# Substitutions in a nanobody against UPF0235 protein OA2633_10629

A leucine on a helix of the target sits in the middle of this binding site, surrounded by aromatic and aliphatic side chains from a nanobody. The target is UPF0235 protein OA2633_10629, from Alphaproteobacteria.

Target sequence: MKDGLRLFVRVQPRASRAGFDGARAGTDGRIRLAARVRAAPDKGAANTELCALTAKTLGVPKSTVSVIAGATQREKTLLVRSEESIQLLDAVTALLHDPGS

Starting nanobody: QVQLQESGGGLVQAGGSLRLSCAASGGTSRIALMGWFRQAPGKEREFVAASWKIGGITYYADSVRGRFTISRDNAKNTVYLEMNSLKPEDTAVYYCAAIRRRSGSRTRGPSERFWGQGTQVTVSS

Backbone model:
Amino acid sequence: MKDGLRLFVRVQPRASRAGFDGARAGTDGRIRLAARVRAAPDKGAANTELCALTAKTLGVPKSTVSVIAGATQREKTLLVRSEESIQLLDAVTALLHDPGS
Amino acid sequence: QVQLQESGGGLVQAGGSLRLSCAASGGTSRIALMGWFRQAPGKEREFVAASWKIGGITYYADSVRGRFTISRDNAKNTVYLEMNSLKPEDTAVYYCAAIRRRSGSRTRGPSERFWGQGTQVTVSS
């Protein structure tokens, strides 16, 4: 059975540029990665782009990233079905942190 | 060079609790993540929990979610792992890990990664 890393995100669809904007507090008080996707909020297109963006950013195959909660909501949970290695945690670290110190 | 010192391991009966600590010293200003991995005999080292400095963000392996709690004291550069409802399958050497972000003008590349010596946790039935 493969282990998976859960990432909590908040998605802004229809953005002019795709990317991540670090960690932000969500509506439930949980800290979430702020993500921008270019796709319209169509239930398939935004999720497909989000998974692809996440996979590219983390350096993992797209097939290892899926939406496991919040498929029709802005606040979503992603699962990364890759080994939770120190290398993957390093990539997540880069994703979460501001450029400064 | 970051040095990591674990403590708090031991022998405990199933259902019991333990608290592990890991103190970091030496060049700690850019430590962005501290966390725990574990390795049972004959198995690969596996992820347990991580705590990122930014936002107080934590992640847990599914096998420990709801039973283990990671916390950190940034003033002491220390991370803790509260382990409750322990099971025999939690038996392993627990390793502290840290990721330190590189400084300067680097834009990409792996951060520095550090490992502790490990502390034994044994859960008997």

Nothing here is measured in a lab: structures and outcomes alike are computed predictions. Numbering runs sequentially along each chain, without an antibody scheme.

In the starting model, the binder's Leu33, Phe37, Phe47, Trp52 and Ile99 gather around that leucine, target Leu89. The binder's CDR3 loop meets Ile86 and Asp90 on the same helix, while CDR2 reaches the target strands carrying Leu5 to Phe8 and Ile31. Each variant is built on the running best, and its substitutions carry forward only if it improves on that design.

## p.Ile57Tyr + p.Tyr59Thr + p.Arg101Gly

What's the binding verdict on this trio?

Result: Indifferent, with no real change predicted.

In CDR2, Tyr57 adds packing and a backbone hydrogen bond at target Phe8, which the shorter Thr59 no longer reaches. Gly101 in CDR3 lets go of target His97, and the pose shifts. Gains and losses may cancel.

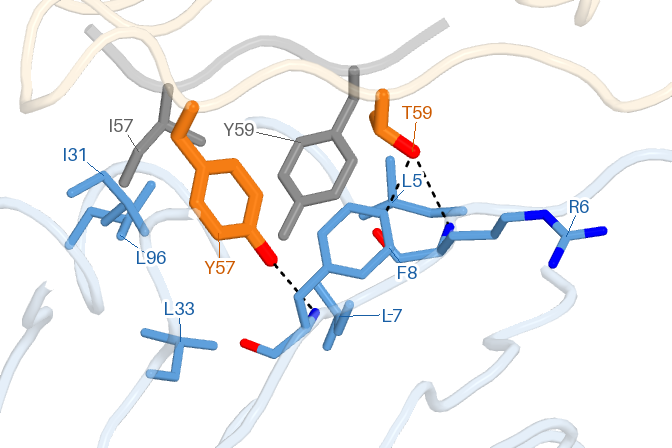
The p.Ile57Tyr + p.Tyr59Thr substitutions near target Leu5, Phe8 and Ile31, with old side chains gray, new ones orange and target residues blue. Here and below, any dashes link polar atoms that lie close in one sampled model; the text goes by what most predictions agree on, which may be fewer bonds.

## p.Ile54Val + p.Arg101Phe

Would you expect this pair to destabilise the complex?

Result: No, predicted stability stays about the same.

Binder Ile54 in CDR2 rests against target Leu96 and His97, whereas valine only grazes the surface. Phe101 keeps arginine's contact with target His97, suggesting that this contact needs no positive charge.

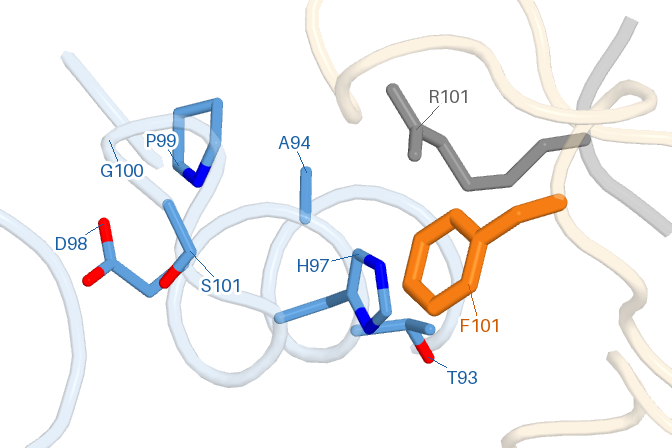
The p.Arg101Phe substitution beside target Ala94 and His97.

## p.Leu33Met + p.Ile54Leu + p.Pro110Leu

How does this variant compare with the running best?

Result: It probably matches it.

Met33 in CDR1 still covers target Leu89, and Leu54 keeps target Leu96 while losing His97. Both swaps preserve hydrophobic character. Leu110 in CDR3 makes no lasting contact, but the proline had little to lose.

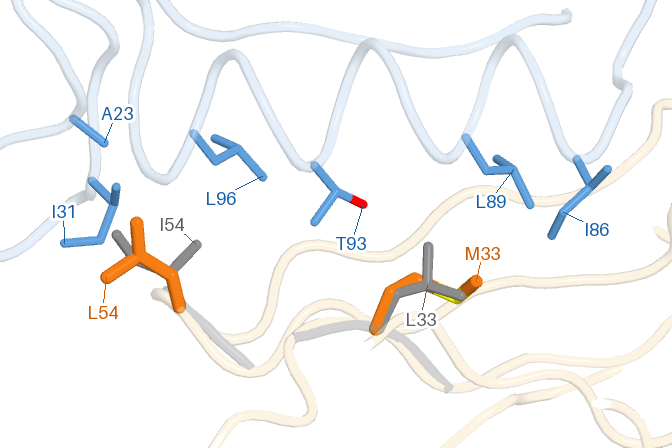
The p.Leu33Met + p.Ile54Leu substitutions near target Leu89 and Leu96, with the old binder overlaid on the new pose.

## p.Tyr59Met + p.Arg113Asp

Up, down or flat: where does binding go?

Result: Down, in the prediction.

Arg113 in CDR3 forms a salt bridge with target Asp90. Aspartate removes it and brings a like charge nearby, a plausible cause. Met59 also loses tyrosine's contacts with target Arg6 and Phe8, so the blame may be shared.

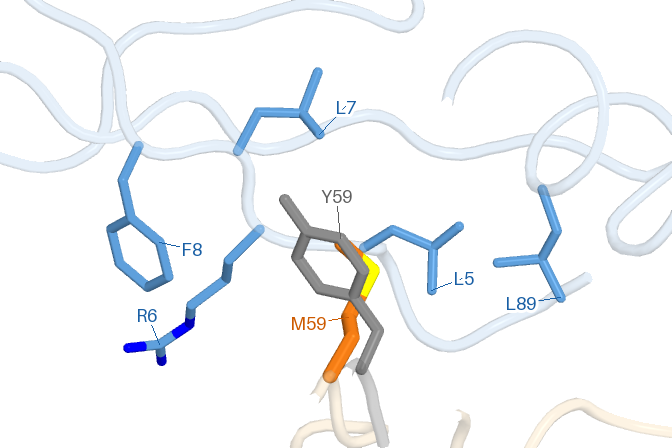
The p.Tyr59Met substitution along target Leu5 to Phe8.

## p.Leu33Pro + p.Lys53Leu + p.Tyr59His

Do these substitutions strengthen the binder's hold?

Result: No, predicted binding gets much weaker.

Binder Pro33 touches target Thr93 instead of Leu89, and proline may distort CDR1. His59 trades packing along target Arg6 to Phe8 for hydrogen bonds to Gly4 and Glu84. Binder position 53 has no stable contact either way, and no single cause is isolated.

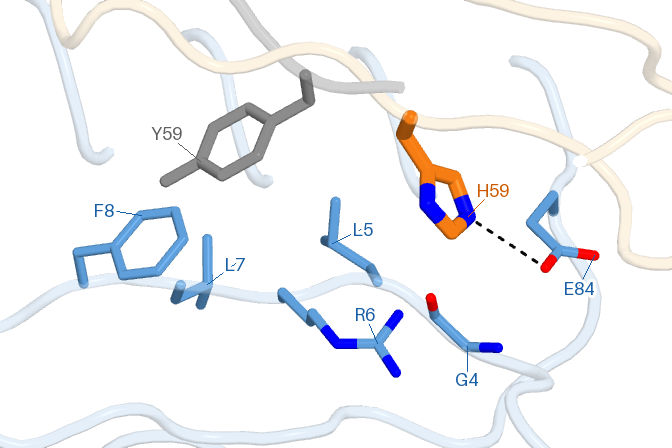
The p.Tyr59His substitution near target Gly4, Leu5 and Glu84.

## p.Trp52Ser + p.Lys53His + p.Arg101Tyr

Does this combination favour or disfavour binding?

Result: It is predicted to disfavour binding strongly.

The binder cannot be placed reliably, so its new contacts are unknown. Trp52 in CDR2 normally spans target Leu89, Val92, Thr93 and Leu96. Losing that broad ring is a likely culprit, though the other substitutions may contribute.

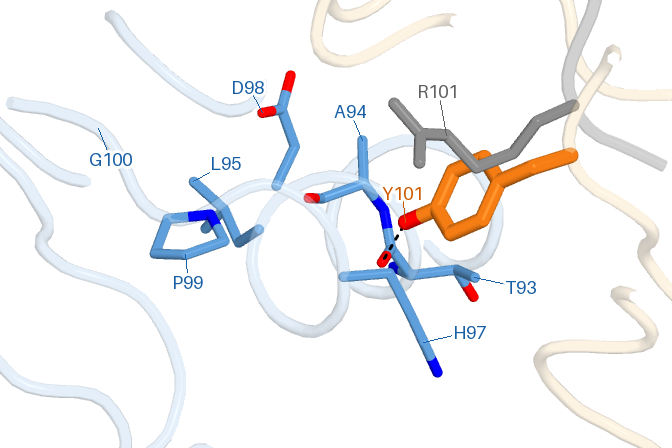
The p.Arg101Tyr substitution near target Thr93 and His97.

## p.Leu33Tyr + p.Ile54Ser

What's the binding verdict on this pair?

Result: Unfavourable, with far weaker binding predicted.

No trustworthy pose emerges. Tyrosine may be too bulky beside target Leu89, while serine removes hydrophobic cover from target Leu96. Either could matter.

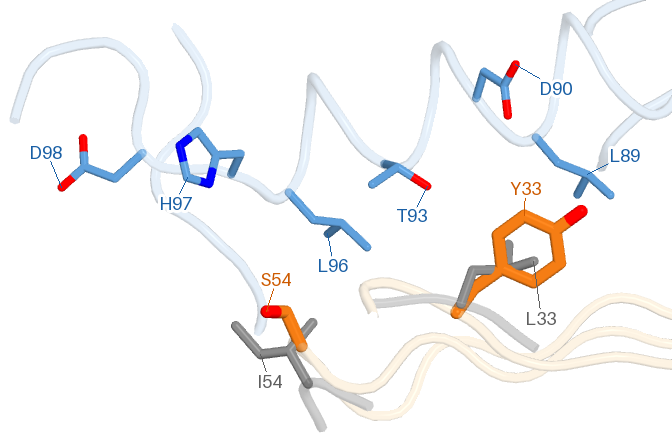
The p.Leu33Tyr + p.Ile54Ser substitutions near target Leu89, Thr93 and Leu96.

## p.Tyr59Leu + p.Ile99Val + p.Arg101Tyr

Would you expect these substitutions to destabilise the complex?

Result: Yes, a large destabilisation is predicted.

The original residues touch the target's Leu5 strand, its helix around Leu89, and His97, respectively. The new arrangement is too uncertain to show which loss matters.

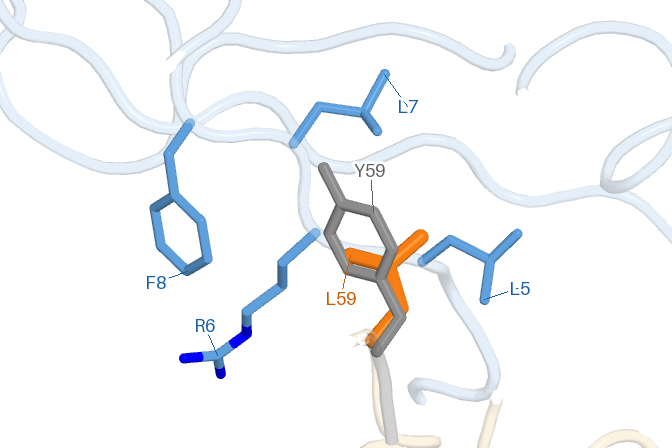
The p.Tyr59Leu substitution beside target Leu5 to Phe8.

## p.Trp52Tyr

How does p.Trp52Tyr fare against the running best?

Result: It probably performs about as well.

Tyrosine covers the same stretch of target helix, replacing a hydrogen bond to Thr93 with one to the Leu89 backbone. Either aromatic ring seems sufficient.

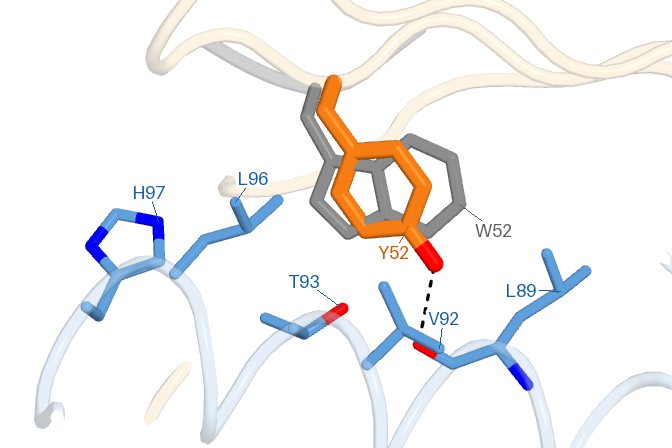
The p.Trp52Tyr substitution against target Leu89, Val92, Thr93 and Leu96.

## p.Ile99Val

Up, down or flat: binding after p.Ile99Val?

Result: Sharply down, as modelled.

Ile99 in CDR3 nestles among target Ile86, Leu89, Asp90 and Thr93. Removing just a methyl group leaves no dependable pose, which suggests that a close fit is important here. This substitution could by itself explain the drop in the earlier trio containing it.

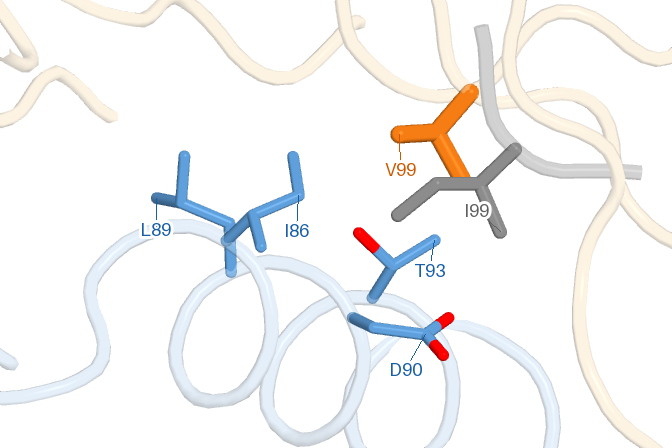
The p.Ile99Val substitution among target Ile86, Leu89, Asp90 and Thr93.

## p.Ile57Val + p.Arg113Leu

Does this pair tighten the binder's grip?

Result: No, computed binding gets weaker.

Val57 retains target Ile31 and Leu96. Leu113 keeps target Ile86 but loses Gln87 and the Asp90 salt bridge, and the pose shifts, shedding packing elsewhere. Both variants lacking binder Arg113 do worse, pointing to the charge pair without isolating it.

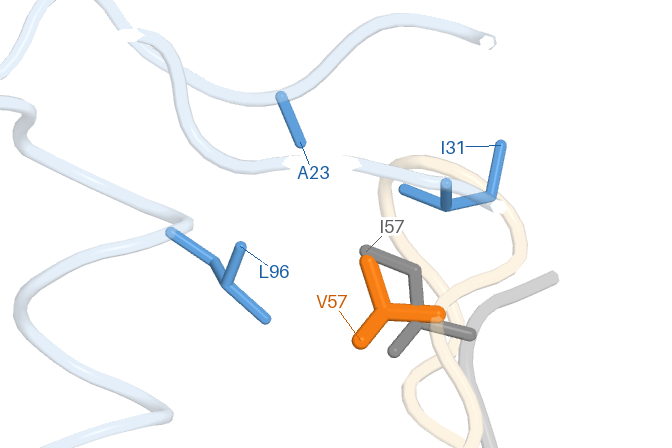
The p.Ile57Val substitution near target Ala23, Ile31 and Leu96.

## p.Ile57Trp + p.Arg102His

Is binding favoured or disfavoured by this pair?

Result: It is predicted to be favoured, and both substitutions enter the running best.

Trp57 keeps target Ile31 and Leu96, extends to the target's Leu7, Phe8 and Leu33, and hydrogen-bonds to the Ile31 backbone. The large ring appears to fill hydrophobic space between strands and helix. CDR3 position 102 has no persistent contact before or after, so tryptophan is the likelier contributor, though it is not tested alone.

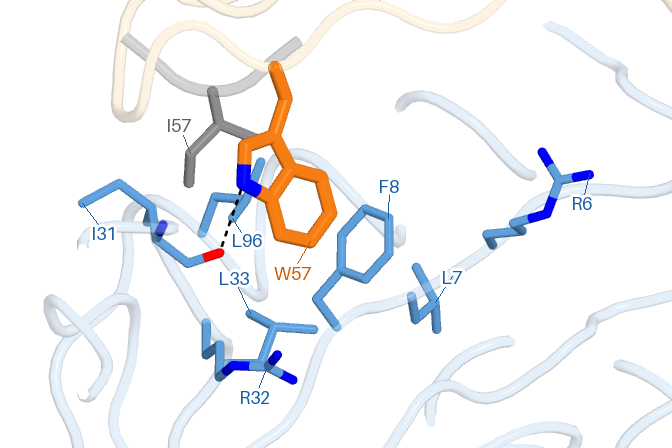
The p.Ile57Trp substitution among target Leu7, Phe8, Ile31, Leu33 and Leu96.

## p.Tyr59Ile + p.Ser105Gln

What's the binding verdict here?

Result: Indifferent, with predicted binding essentially unchanged.

In the new running best, Tyr59 hydrogen-bonds to target Glu84 and the backbone of Gly4 and Leu5. Isoleucine keeps only the packing against Leu5, so those bonds seem dispensable. CDR3 position 105 stays off the interface.

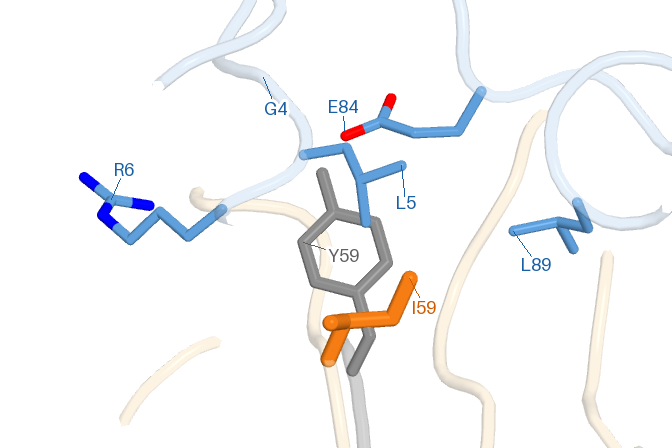
The p.Tyr59Ile substitution near target Gly4, Leu5 and Glu84.

## p.Tyr59Asp

Would you expect p.Tyr59Asp to destabilise the complex?

Result: No, the complex is predicted to be stabilised, and Asp59 carries forward.

Aspartate stays against target Leu5 and engages Arg6 through a salt bridge and a backbone hydrogen bond. The binder's own Arg65 lies near that arginine, so an added negative charge may also ease repulsion.

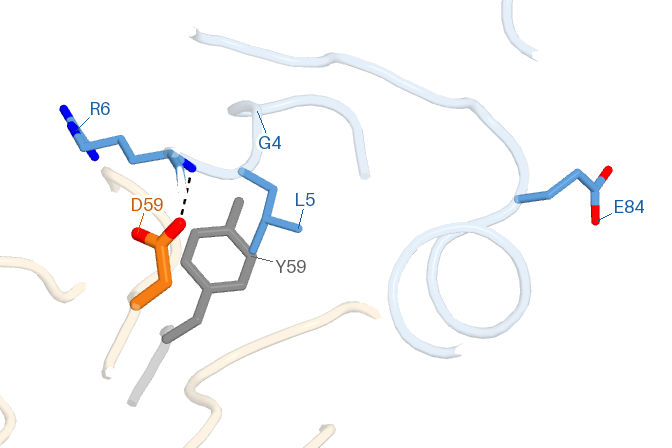
The p.Tyr59Asp substitution beside target Leu5 and Arg6.

## p.Asp59Trp + p.Ser111Ala

How does this variant measure up to the running best?

Result: It probably underperforms it.

Trp59 reaches target Glu84, Leu88 and Leu89 but gives up Arg6. In CDR3, Ala111 loses serine's hydrogen bonds to target Asp90. The extra packing apparently fails to repay the lost polar interactions.

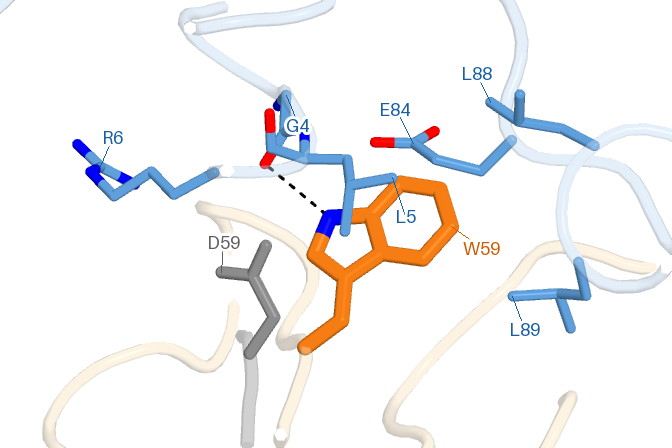
The p.Asp59Trp substitution near target Arg6, Glu84 and Leu88.

## p.Asp59Tyr + p.Ile99Val

Is binding up, down or flat after this pair?

Result: Down, according to the prediction.

Tyr59 forfeits the salt bridge to target Arg6, and Val99 no longer reaches target Leu89 or Thr93. Both agree with the single substitutions. Valine leaves a recognisable pose this time, perhaps because binder Trp57 now helps anchor it.

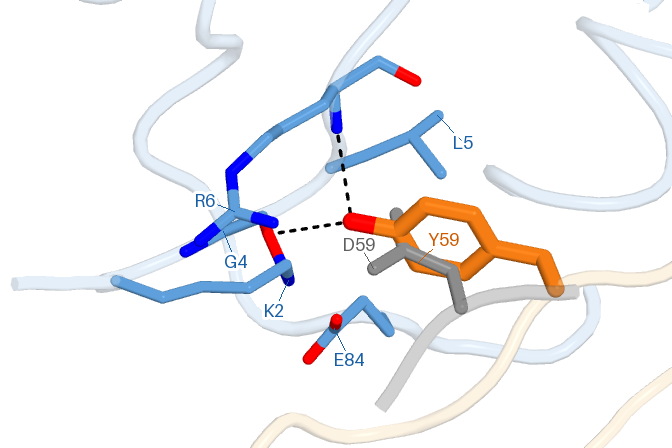
The p.Asp59Tyr substitution near target Gly4, Leu5 and Arg6.

## p.Ala32Ser + p.Gly55Phe + p.Ser111Asn

Does this trio strengthen the hold on the target?

Result: Yes, predicted binding strengthens, and all three join the running best.

Ser32 in CDR1 adds a hydrogen bond to target His97. In CDR2, where glycine only brushes target Ile31, Phe55 lies against Ala23, Ile31 and Leu96. Asn111 still hydrogen-bonds to target Asp90 and now packs against it. The added hydrophobic cover and polar pairing could each help, and their shares cannot be separated.

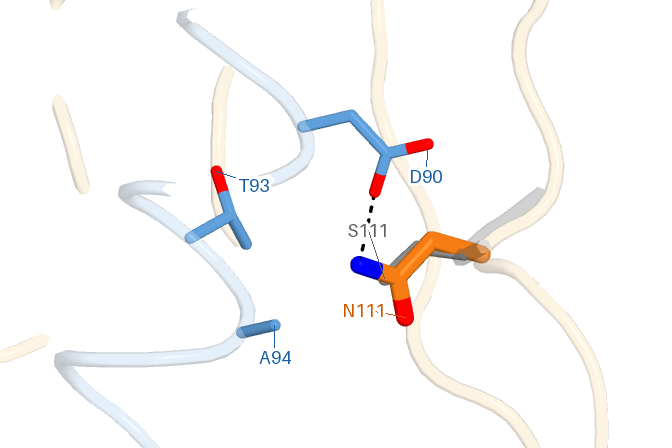
The p.Ser111Asn substitution beside target Asp90, Thr93 and Ala94.

## p.Ile54Asn + p.Trp57Leu + p.Arg101Leu

Do these substitutions favour or disfavour binding?

Result: They are predicted to disfavour it.

Leu57 keeps only target Leu96, losing tryptophan's reach into the strands, and polar Asn54 disengages from target Leu96 and His97. Leu101 still touches that histidine, so thinner CDR2 packing is the more plausible cause.

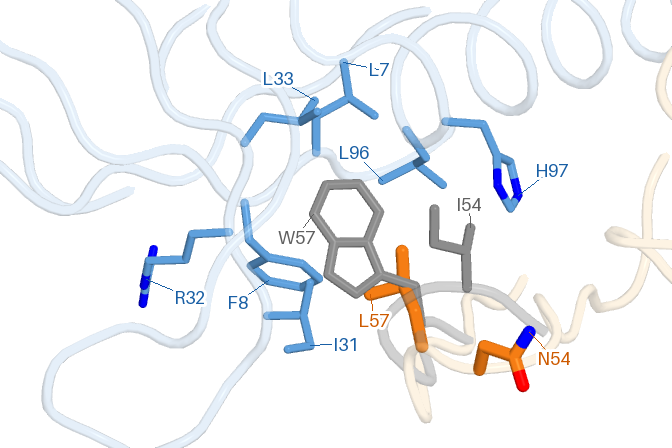
The p.Ile54Asn + p.Trp57Leu substitutions near target Phe8, Ile31, Leu96 and His97.

## The overall best: p.Ala32Ser + p.Gly55Phe + p.Ile57Trp + p.Tyr59Asp + p.Arg102His + p.Ser111Asn

This design is predicted to be far better than the starting nanobody, and its interface is modelled with confidence.

Its sequence: QVQLQESGGGLVQAGGSLRLSCAASGGTSRISLMGWFRQAPGKEREFVAASWKIFGWTDYADSVRGRFTISRDNAKNTVYLEMNSLKPEDTAVYYCAAIRRHSGSRTRGPNERFWGQGTQVTVSS

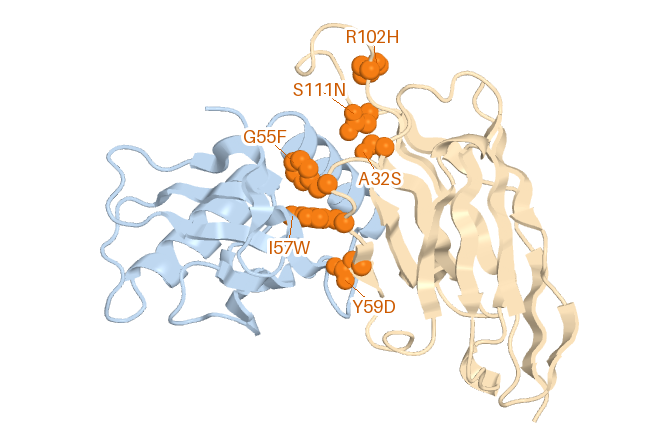
The whole complex, with the target pale blue, the binder pale orange and the substituted side chains as orange spheres.

## What this target wants from a binder

The predictions favour close hydrophobic packing along the target helix from Ile86 to Leu96. On the binder, that means isoleucine at 99, tryptophan or tyrosine at 52, and leucine or methionine at 33, supported by framework Phe37, Phe47 and Trp115, which go untested. Between helix and strands, around target Ile31, the better designs carry large aromatics, Trp57 and Phe55.

Around this core, the predictions favour matched polar partners: binder Arg113 and a hydrogen-bonding residue at 111 for target Asp90, and possibly Ser32 for target His97. Binder Asp59 suits target Arg6, although the best design's model retains their backbone hydrogen bond and packing without the salt bridge. Binder position 101 appears permissive, and 54 accepts several aliphatic side chains.

The clearest thing to avoid is shortening binder Ile99. On the less direct evidence of combined substitutions, the predictions also argue against replacing Arg113, shrinking Trp52 to serine or Trp57 to leucine, putting proline or tyrosine at 33, and making 54 polar.